The target is a helix-turn-helix transcriptional regulator from Burkholderiaceae.

Target sequence: MLSPLLPVVRFLTNSVMSLAAQIHHMAAGDAHRVLRELVLLIADAFADQAGLKGSKPSLGRAIAFDQARRYVRENLHDDSLSPDSVVESLGLSRPTVYRLFQHDGGLAAYIRHVRLRAAARELVAWPGVPVKDVACAHGFTSASDFTRAFRRGYGMAPQDVRVHSQAGYLLPTGA

Starting binder sequence: SPKERALEVLEDIEEDRFDGGPDAESPEDFLEALDDFFVETPFPEEDQGEVNLVILRLLARFLEQIAEAAQ

The two are predicted to dock like this:
Amino acid sequence: MLSPLLPVVRFLTNSVMSLAAQIHHMAAGDAHRVLRELVLLIADAFADQAGLKGSKPSLGRAIAFDQARRYVRENLHDDSLSPDSVVESLGLSRPTVYRLFQHDGGLAAYIRHVRLRAAARELVAWPGVPVKDVACAHGFTSASDFTRAFRRGYGMAPQDVRVHSQAGYLLPTGA
Amino acid sequence: SPKERALEVLEDIEEDRFDGGPDAESPEDFLEALDDFFVETPFPEEDQGEVNLVILRLLARFLEQIAEAAQ
């Protein structure tokens, strides 16, 4: 009887379908890492059913990580988006949530990265919108803070992303 | 070529899991082979998109198989 695993299998199937829809918008290295994580999640979920030994915290961590990333994306333009709001949305302890983003440099750094990536897309898609207005729309309080964070993440100024894109180069993936 | 070698490994993983009949690899061995692929099989960055699509197709096929067995 595999009924206890069915909700997990449905979640993983939905994750695969979501990834298929997004794979063309992901940096190839990021997609490769997510695919490896999916394989490990499937192996862990299957362990109890197939006699495999796996870590149950690994599955819970992966589900929580997906939920946190979705929350950030869905609330990206909300001024109240913060590490605290992400933690509250998950109902988990703060150390647990922060550990999920350790390889991203922390939860605050992850939120900044997602904001920068969204802002870069907007700068390219709407070249007539002032850089200041794009920064404000993505939760940055000042254009100078945005420019400094953008250069740290992408190695170039926001205006240069527009020039870079017009020359036919792909958007940088960021740090 | 590294790309062709990578695609051959994935093709072998697919054949071993889905085309083996009574000798088909177990779900456990299939997943282990995919994890080993990520660790052991290098290929150029420009080919990652194509390789990732093949991996995604294999995962989708496997998940359908598991979902059917769960019913």

All structures and effects described here are computed predictions, not experimental measurements.

## Variant 1: positions 55 and 56

With the starting binder as the template, I to M at position 55 plus L to W at position 56 is predicted to be strongly deleterious. In the template's third helix, I55 rests against target L35, and L56 against target V16, L19 and A20. The variant cannot be placed reliably on the target. Tryptophan may be too bulky for this hydrophobic patch, although the methionine could also contribute.

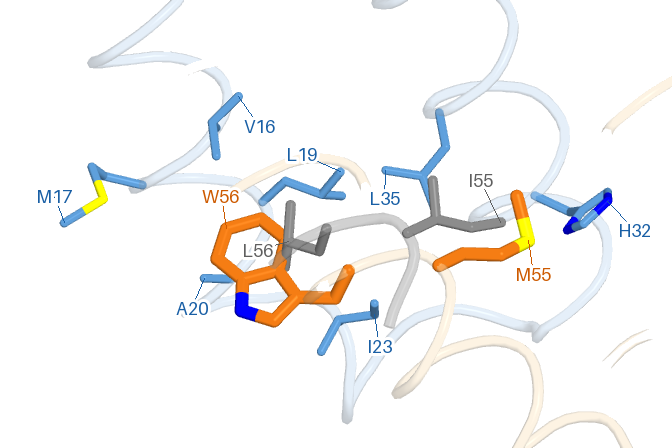
I to M at position 55 and L to W at position 56, overlaid on the template pose, with old side chains gray, new ones orange and target residues, including V16, L19, A20 and L35, blue. Only one of the repeated predictions is pictured each time, with dashes for its possible hydrogen bonds; the discussion ignores those that don't recur across predictions.

## Variant 2: positions 31 and 62

Replacing L to Q at position 31 and F to V at position 62 is predicted to be deleterious. Binder L31, in helix 2, touches target V39, while F62 in helix 3 has no stable partner. The variant's placement is uncertain, but polar glutamine may be a poor match for the target valine.

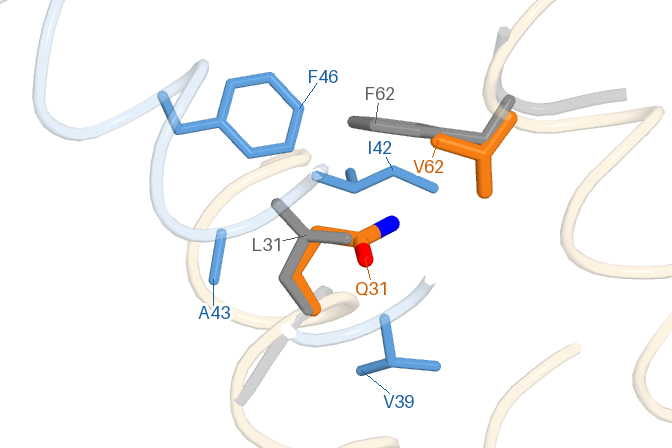
L to Q at position 31 and F to V at position 62, near target V39, I42, A43 and F46.

## Variant 3: positions 37 and 52

The prediction for F to N at position 37 with N to D at position 52 is strongly deleterious. Binder F37 makes no consistent contact, whereas N52 in helix 3 lies against target I23 and A31. No dependable complex emerges, possibly because aspartate brings a charge to these nonpolar side chains.

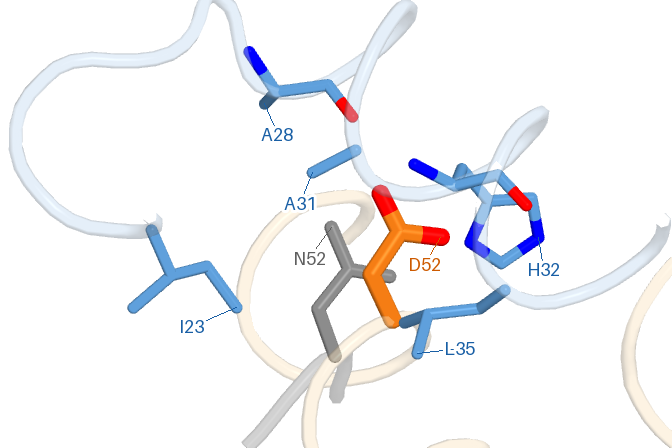
N to D at position 52 on the template pose, with target I23, A28, A31, H32 and L35.

## Variant 4: positions 29 and 66

Together, D to E at position 29 and I to E at position 66 are predicted to be strongly beneficial. Binder position 29, in helix 2, has no stable contact before or after. In helix 3, I66 touched target F46, and E66 reaches both F46 and V9.

The binder also shifts: its D35 gains target L40, L56 gains target I23 and F62 gains target F46. Meanwhile, binder L31, L56 and L63 lose target V39, V16 and I42, respectively. Glutamate can pack through its methylene groups while leaving its charge in water, which may favor the new arrangement, but neither replacement is tested alone. This variant becomes the template.

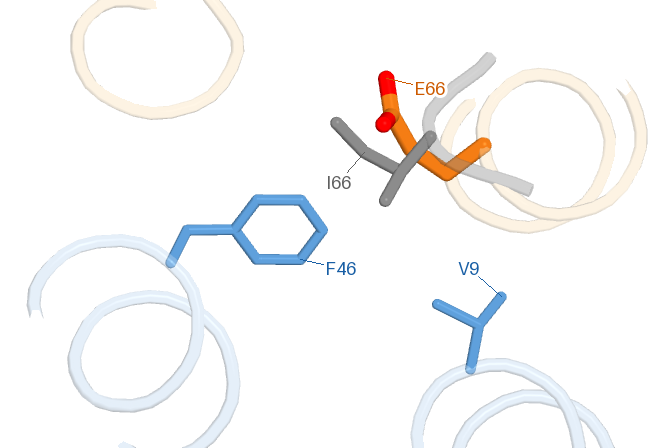
I to E at position 66, beside target V9 and F46.

## Variant 5: positions 49 and 52

A variant with G to L at position 49 and N to Y at position 52 is predicted to be deleterious. Binder L49 packs against target A28, which glycine only grazed. In the template, N52 hydrogen-bonds to target H32 and the A28 backbone. Y52 keeps the packing against target A31, H32 and L35 and adds I23, but forms neither bond. The binder moves, trading contacts elsewhere as well. The added packing apparently does not make up for what is lost.

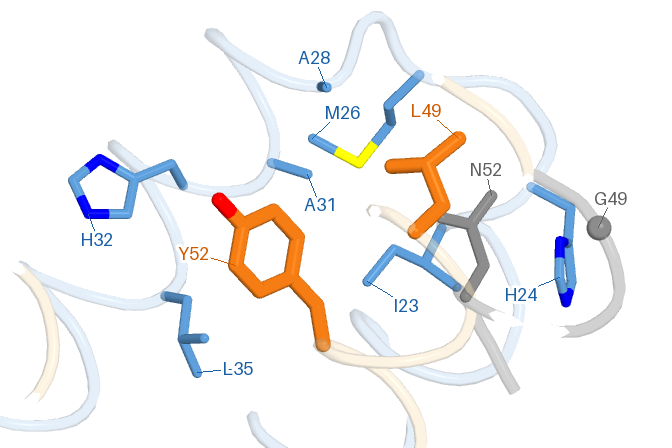
G to L at position 49 and N to Y at position 52, with the template overlaid on the new pose, near target I23, A28, A31 and H32.

## Variant 6: positions 49 and 62

Combining G to I at position 49 with F to R at position 62 is predicted to be strongly deleterious. Binder G49 lies close to target A28, and F62 against target F46. With no reliable model, crowding by isoleucine and loss of the aromatic pairing both remain plausible causes.

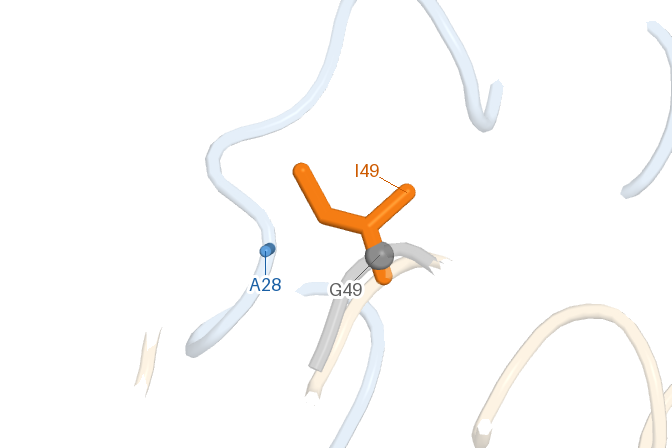
G to I at position 49 on the template pose, beside target A28.

## Variant 7: positions 31 and 38

The effect of L to F at position 31 with F to Y at position 38 is predicted to be neutral. Binder F31 retains target I42 and A43 but not F46, while Y38 retains target H32 and R36 but not L35 or V39. Among other changes, binder L63 gains target I42 and F46, perhaps offsetting these losses. The template is kept.

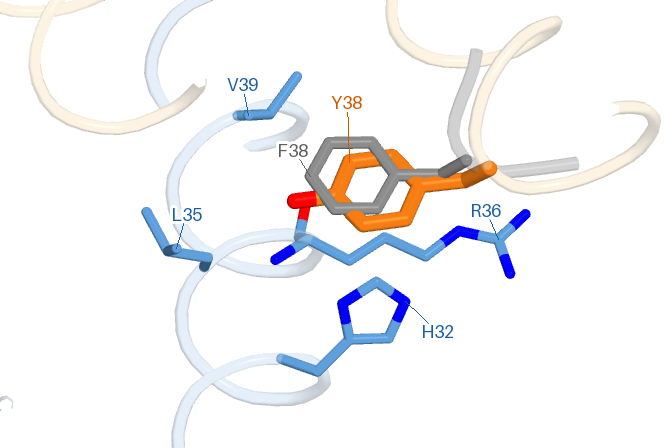
F to Y at position 38, with target H32, L35, R36 and V39.

## Variant 8: positions 35 and 60

For D to L at position 35 and A to W at position 60, the predicted effect is strongly deleterious. Binder D35 forms a salt bridge with target R36, and A60 just brushes target V16 and M17. The variant has no well-defined position. Leucine cannot supply the charge pairing, and tryptophan may not fit where alanine did.

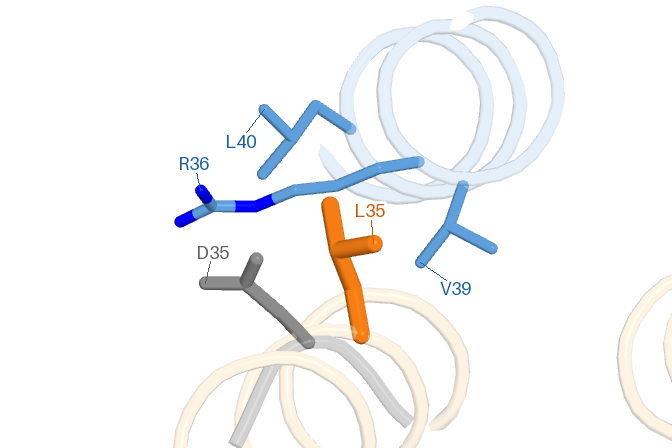
D to L at position 35 on the template pose, with target R36, V39 and L40.

## Variant 9: positions 38 and 71

F to I at position 38, paired with Q to V at position 71, is predicted to be deleterious. Binder I38 still meets target H32, L35 and R36, and its backbone hydrogen-bonds to H32, but it misses target V39. Terminal V71 loses glutamine's faint contact with target M1, L2 and L6. As the binder shifts, its N52 loses the bond to the target A28 backbone, suggesting that a ring at position 38 helps set the orientation.

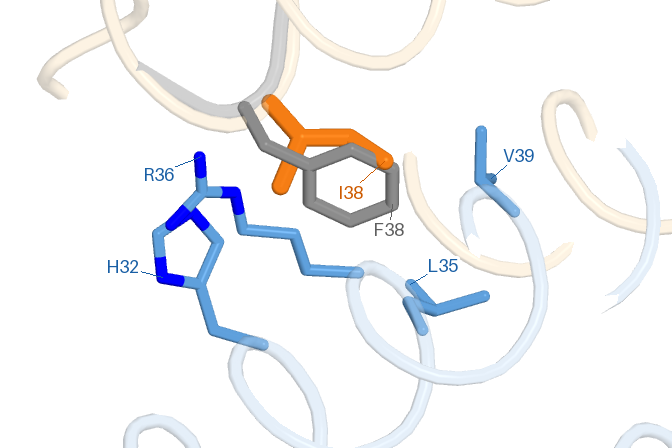
F to I at position 38, with the template overlaid on the new pose, near target H32, L35, R36 and V39.

## Variant 10: positions 31 and 52

Introducing L to Y at position 31 and N to V at position 52 is predicted to be strongly deleterious. No credible complex results. Valine cannot reproduce the side-chain hydrogen bonds of binder N52, and the tyrosine hydroxyl may suit the nonpolar surface of target I42, A43 and F46 poorly.

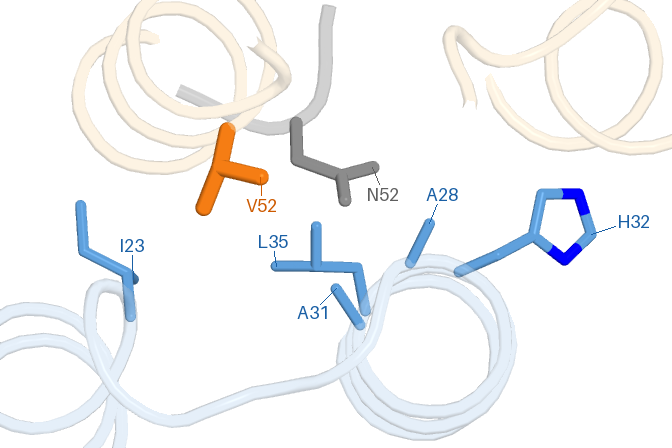
N to V at position 52, among target I23, A28, A31, H32 and L35.

## Variant 11: positions 31 and 48

The replacements L to D at position 31 and Q to Y at position 48 are predicted to be strongly deleterious. Binder Q48 hydrogen-bonds to the target G29 backbone and touches target H32. The new contacts are unresolved, but tyrosine may break that bond, and aspartate would put a charge on the hydrophobic patch covered by binder L31.

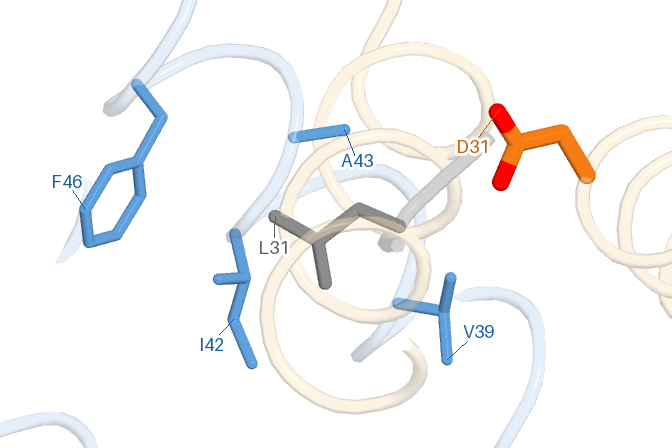
L to D at position 31 on the template pose, facing target V39, I42, A43 and F46.

## Variant 12: positions 35 and 52

With D to Q at position 35 and N to Q at position 52, the change is predicted to be strongly deleterious. Both side chains stay polar, yet the binder finds no reliable placement. Glutamine lacks the charge that pairs with target R36, and its extra length over asparagine may misalign the bonds to target A28 and H32.

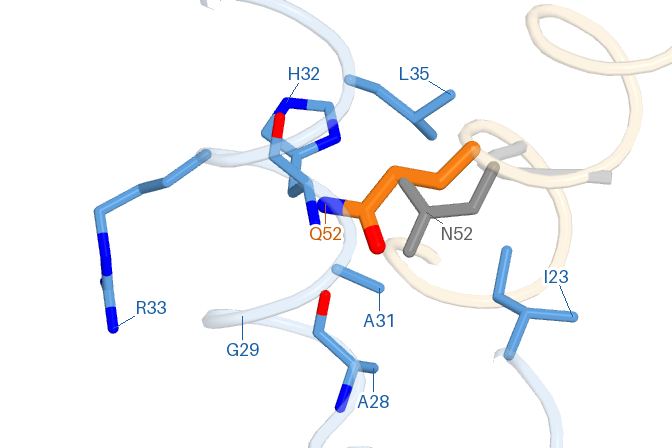
N to Q at position 52 on the template pose, near target A28, A31, H32 and L35.

## Variant 13: positions 34 and 71

L to R at position 34 alongside Q to I at position 71 is predicted to be strongly deleterious. Binder L34 sits against target V39, whereas Q71 only skims the target's N-terminus. Arginine on a hydrophobic surface seems the likelier cause, though the modelled complex is too uncertain to confirm it.

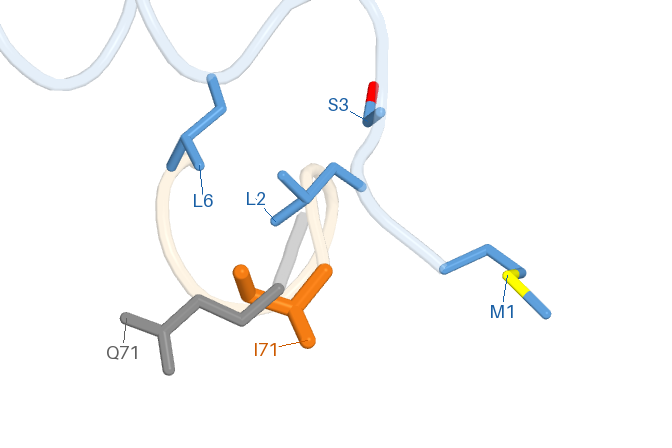
Q to I at position 71 on the template pose, with target M1, L2, S3 and L6.

## Variant 14: positions 25 and 43

The combination of E to P at position 25 and F to V at position 43 is predicted to be beneficial. Both lie in binder loops. Position 25 has no stable contact either way, and V43 only grazes target H32, against which F43 packed. Elsewhere, binder L59 gains target V16 and L63 regains target I42. The local contacts do not explain the improvement, although proline might stiffen the loop before helix 2. Both replacements enter the template.

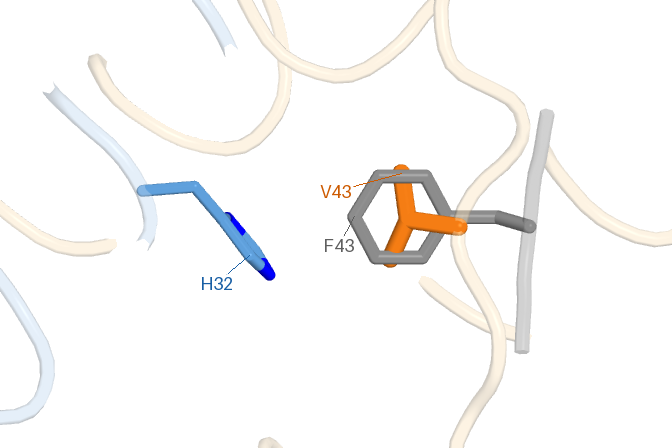
F to V at position 43, with the previous template overlaid on the new pose, beside target H32.

## Variant 15: positions 31 and 52

Pairing L to R at position 31 with N to L at position 52 is predicted to be strongly deleterious. The variant's contacts cannot be assigned. Probably both sites are mismatched, with a charge facing target I42, A43 and F46 and a hydrocarbon facing the hydrogen-bonding groups of target A28 and H32.

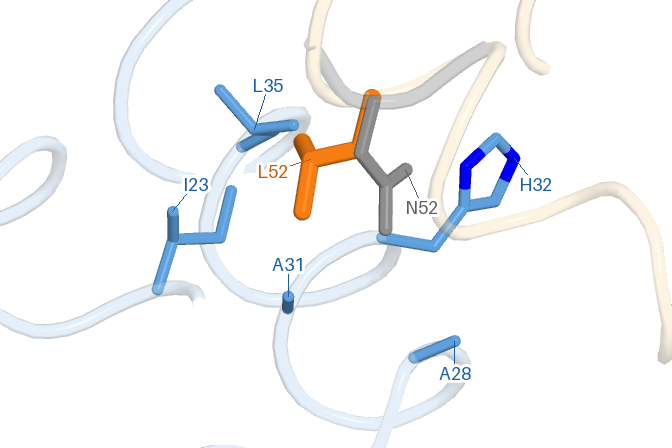
N to L at position 52 on the template pose, with target I23, A28, A31, H32 and L35.

## Variant 16: positions 48 and 64

Jointly, Q to K at position 48 and E to P at position 64 are predicted to be strongly deleterious. Binder Q48 now packs against target A28 and H32, and E64 has no stable partner. No dependable pose is found. Proline may distort helix 3 next to binder L63, though an effect of lysine cannot be excluded.

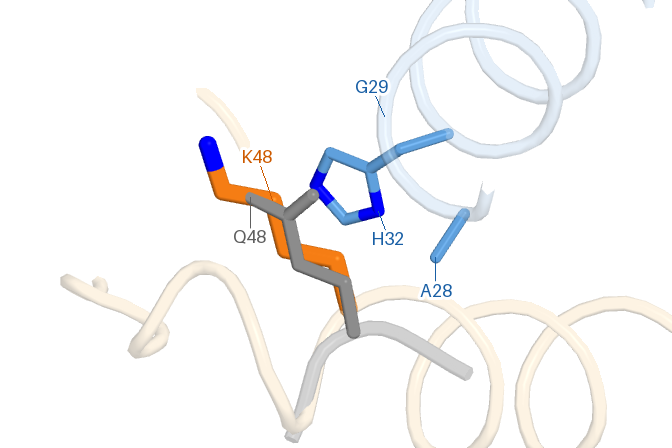
Q to K at position 48 on the template pose, near target A28, G29 and H32.

## Final design and target preferences

The best design is variant 14, with a predicted interface far better than the starting one. It carries E to P at position 25, D to E at position 29, F to V at position 43 and I to E at position 66.

Final sequence: SPKERALEVLEDIEEDRFDGGPDAPSPEEFLEALDDFFVETPVPEEDQGEVNLVILRLLARFLEQEAEAAQ

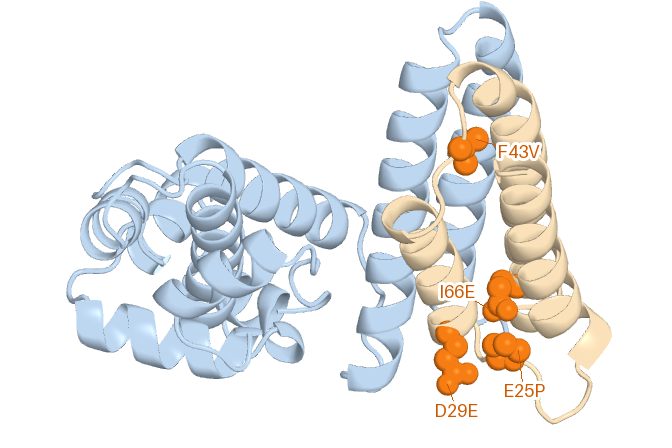
The final complex, with the target pale blue, the binder pale orange and side chains that differ from the start as orange spheres.

The predictions favor a hydrophobic face on binder helices 2 and 3. In helix 2, L31 and L34 cover target V39, I42, A43 and F46, while an aromatic residue at position 38 meets target H32 and R36. In helix 3, the aliphatic L53, I55, L56, L59 and L63 cover a surface that includes target L12, V16, I23, L35 and I42, and F62 and E66 meet target F46. Specific polar partners are also favored: aspartate at position 35 for target R36, and asparagine at position 52 for target H32 and the A28 backbone, with glutamine kept nearby at position 48.

Because the replacements come in pairs, individual preferences remain inferences. On the binder, the predictions argue against polar or charged residues at position 31, arginine at 34 or 62, added bulk at 49, 56 or 60, proline within helix 3, and giving up D35 or N52.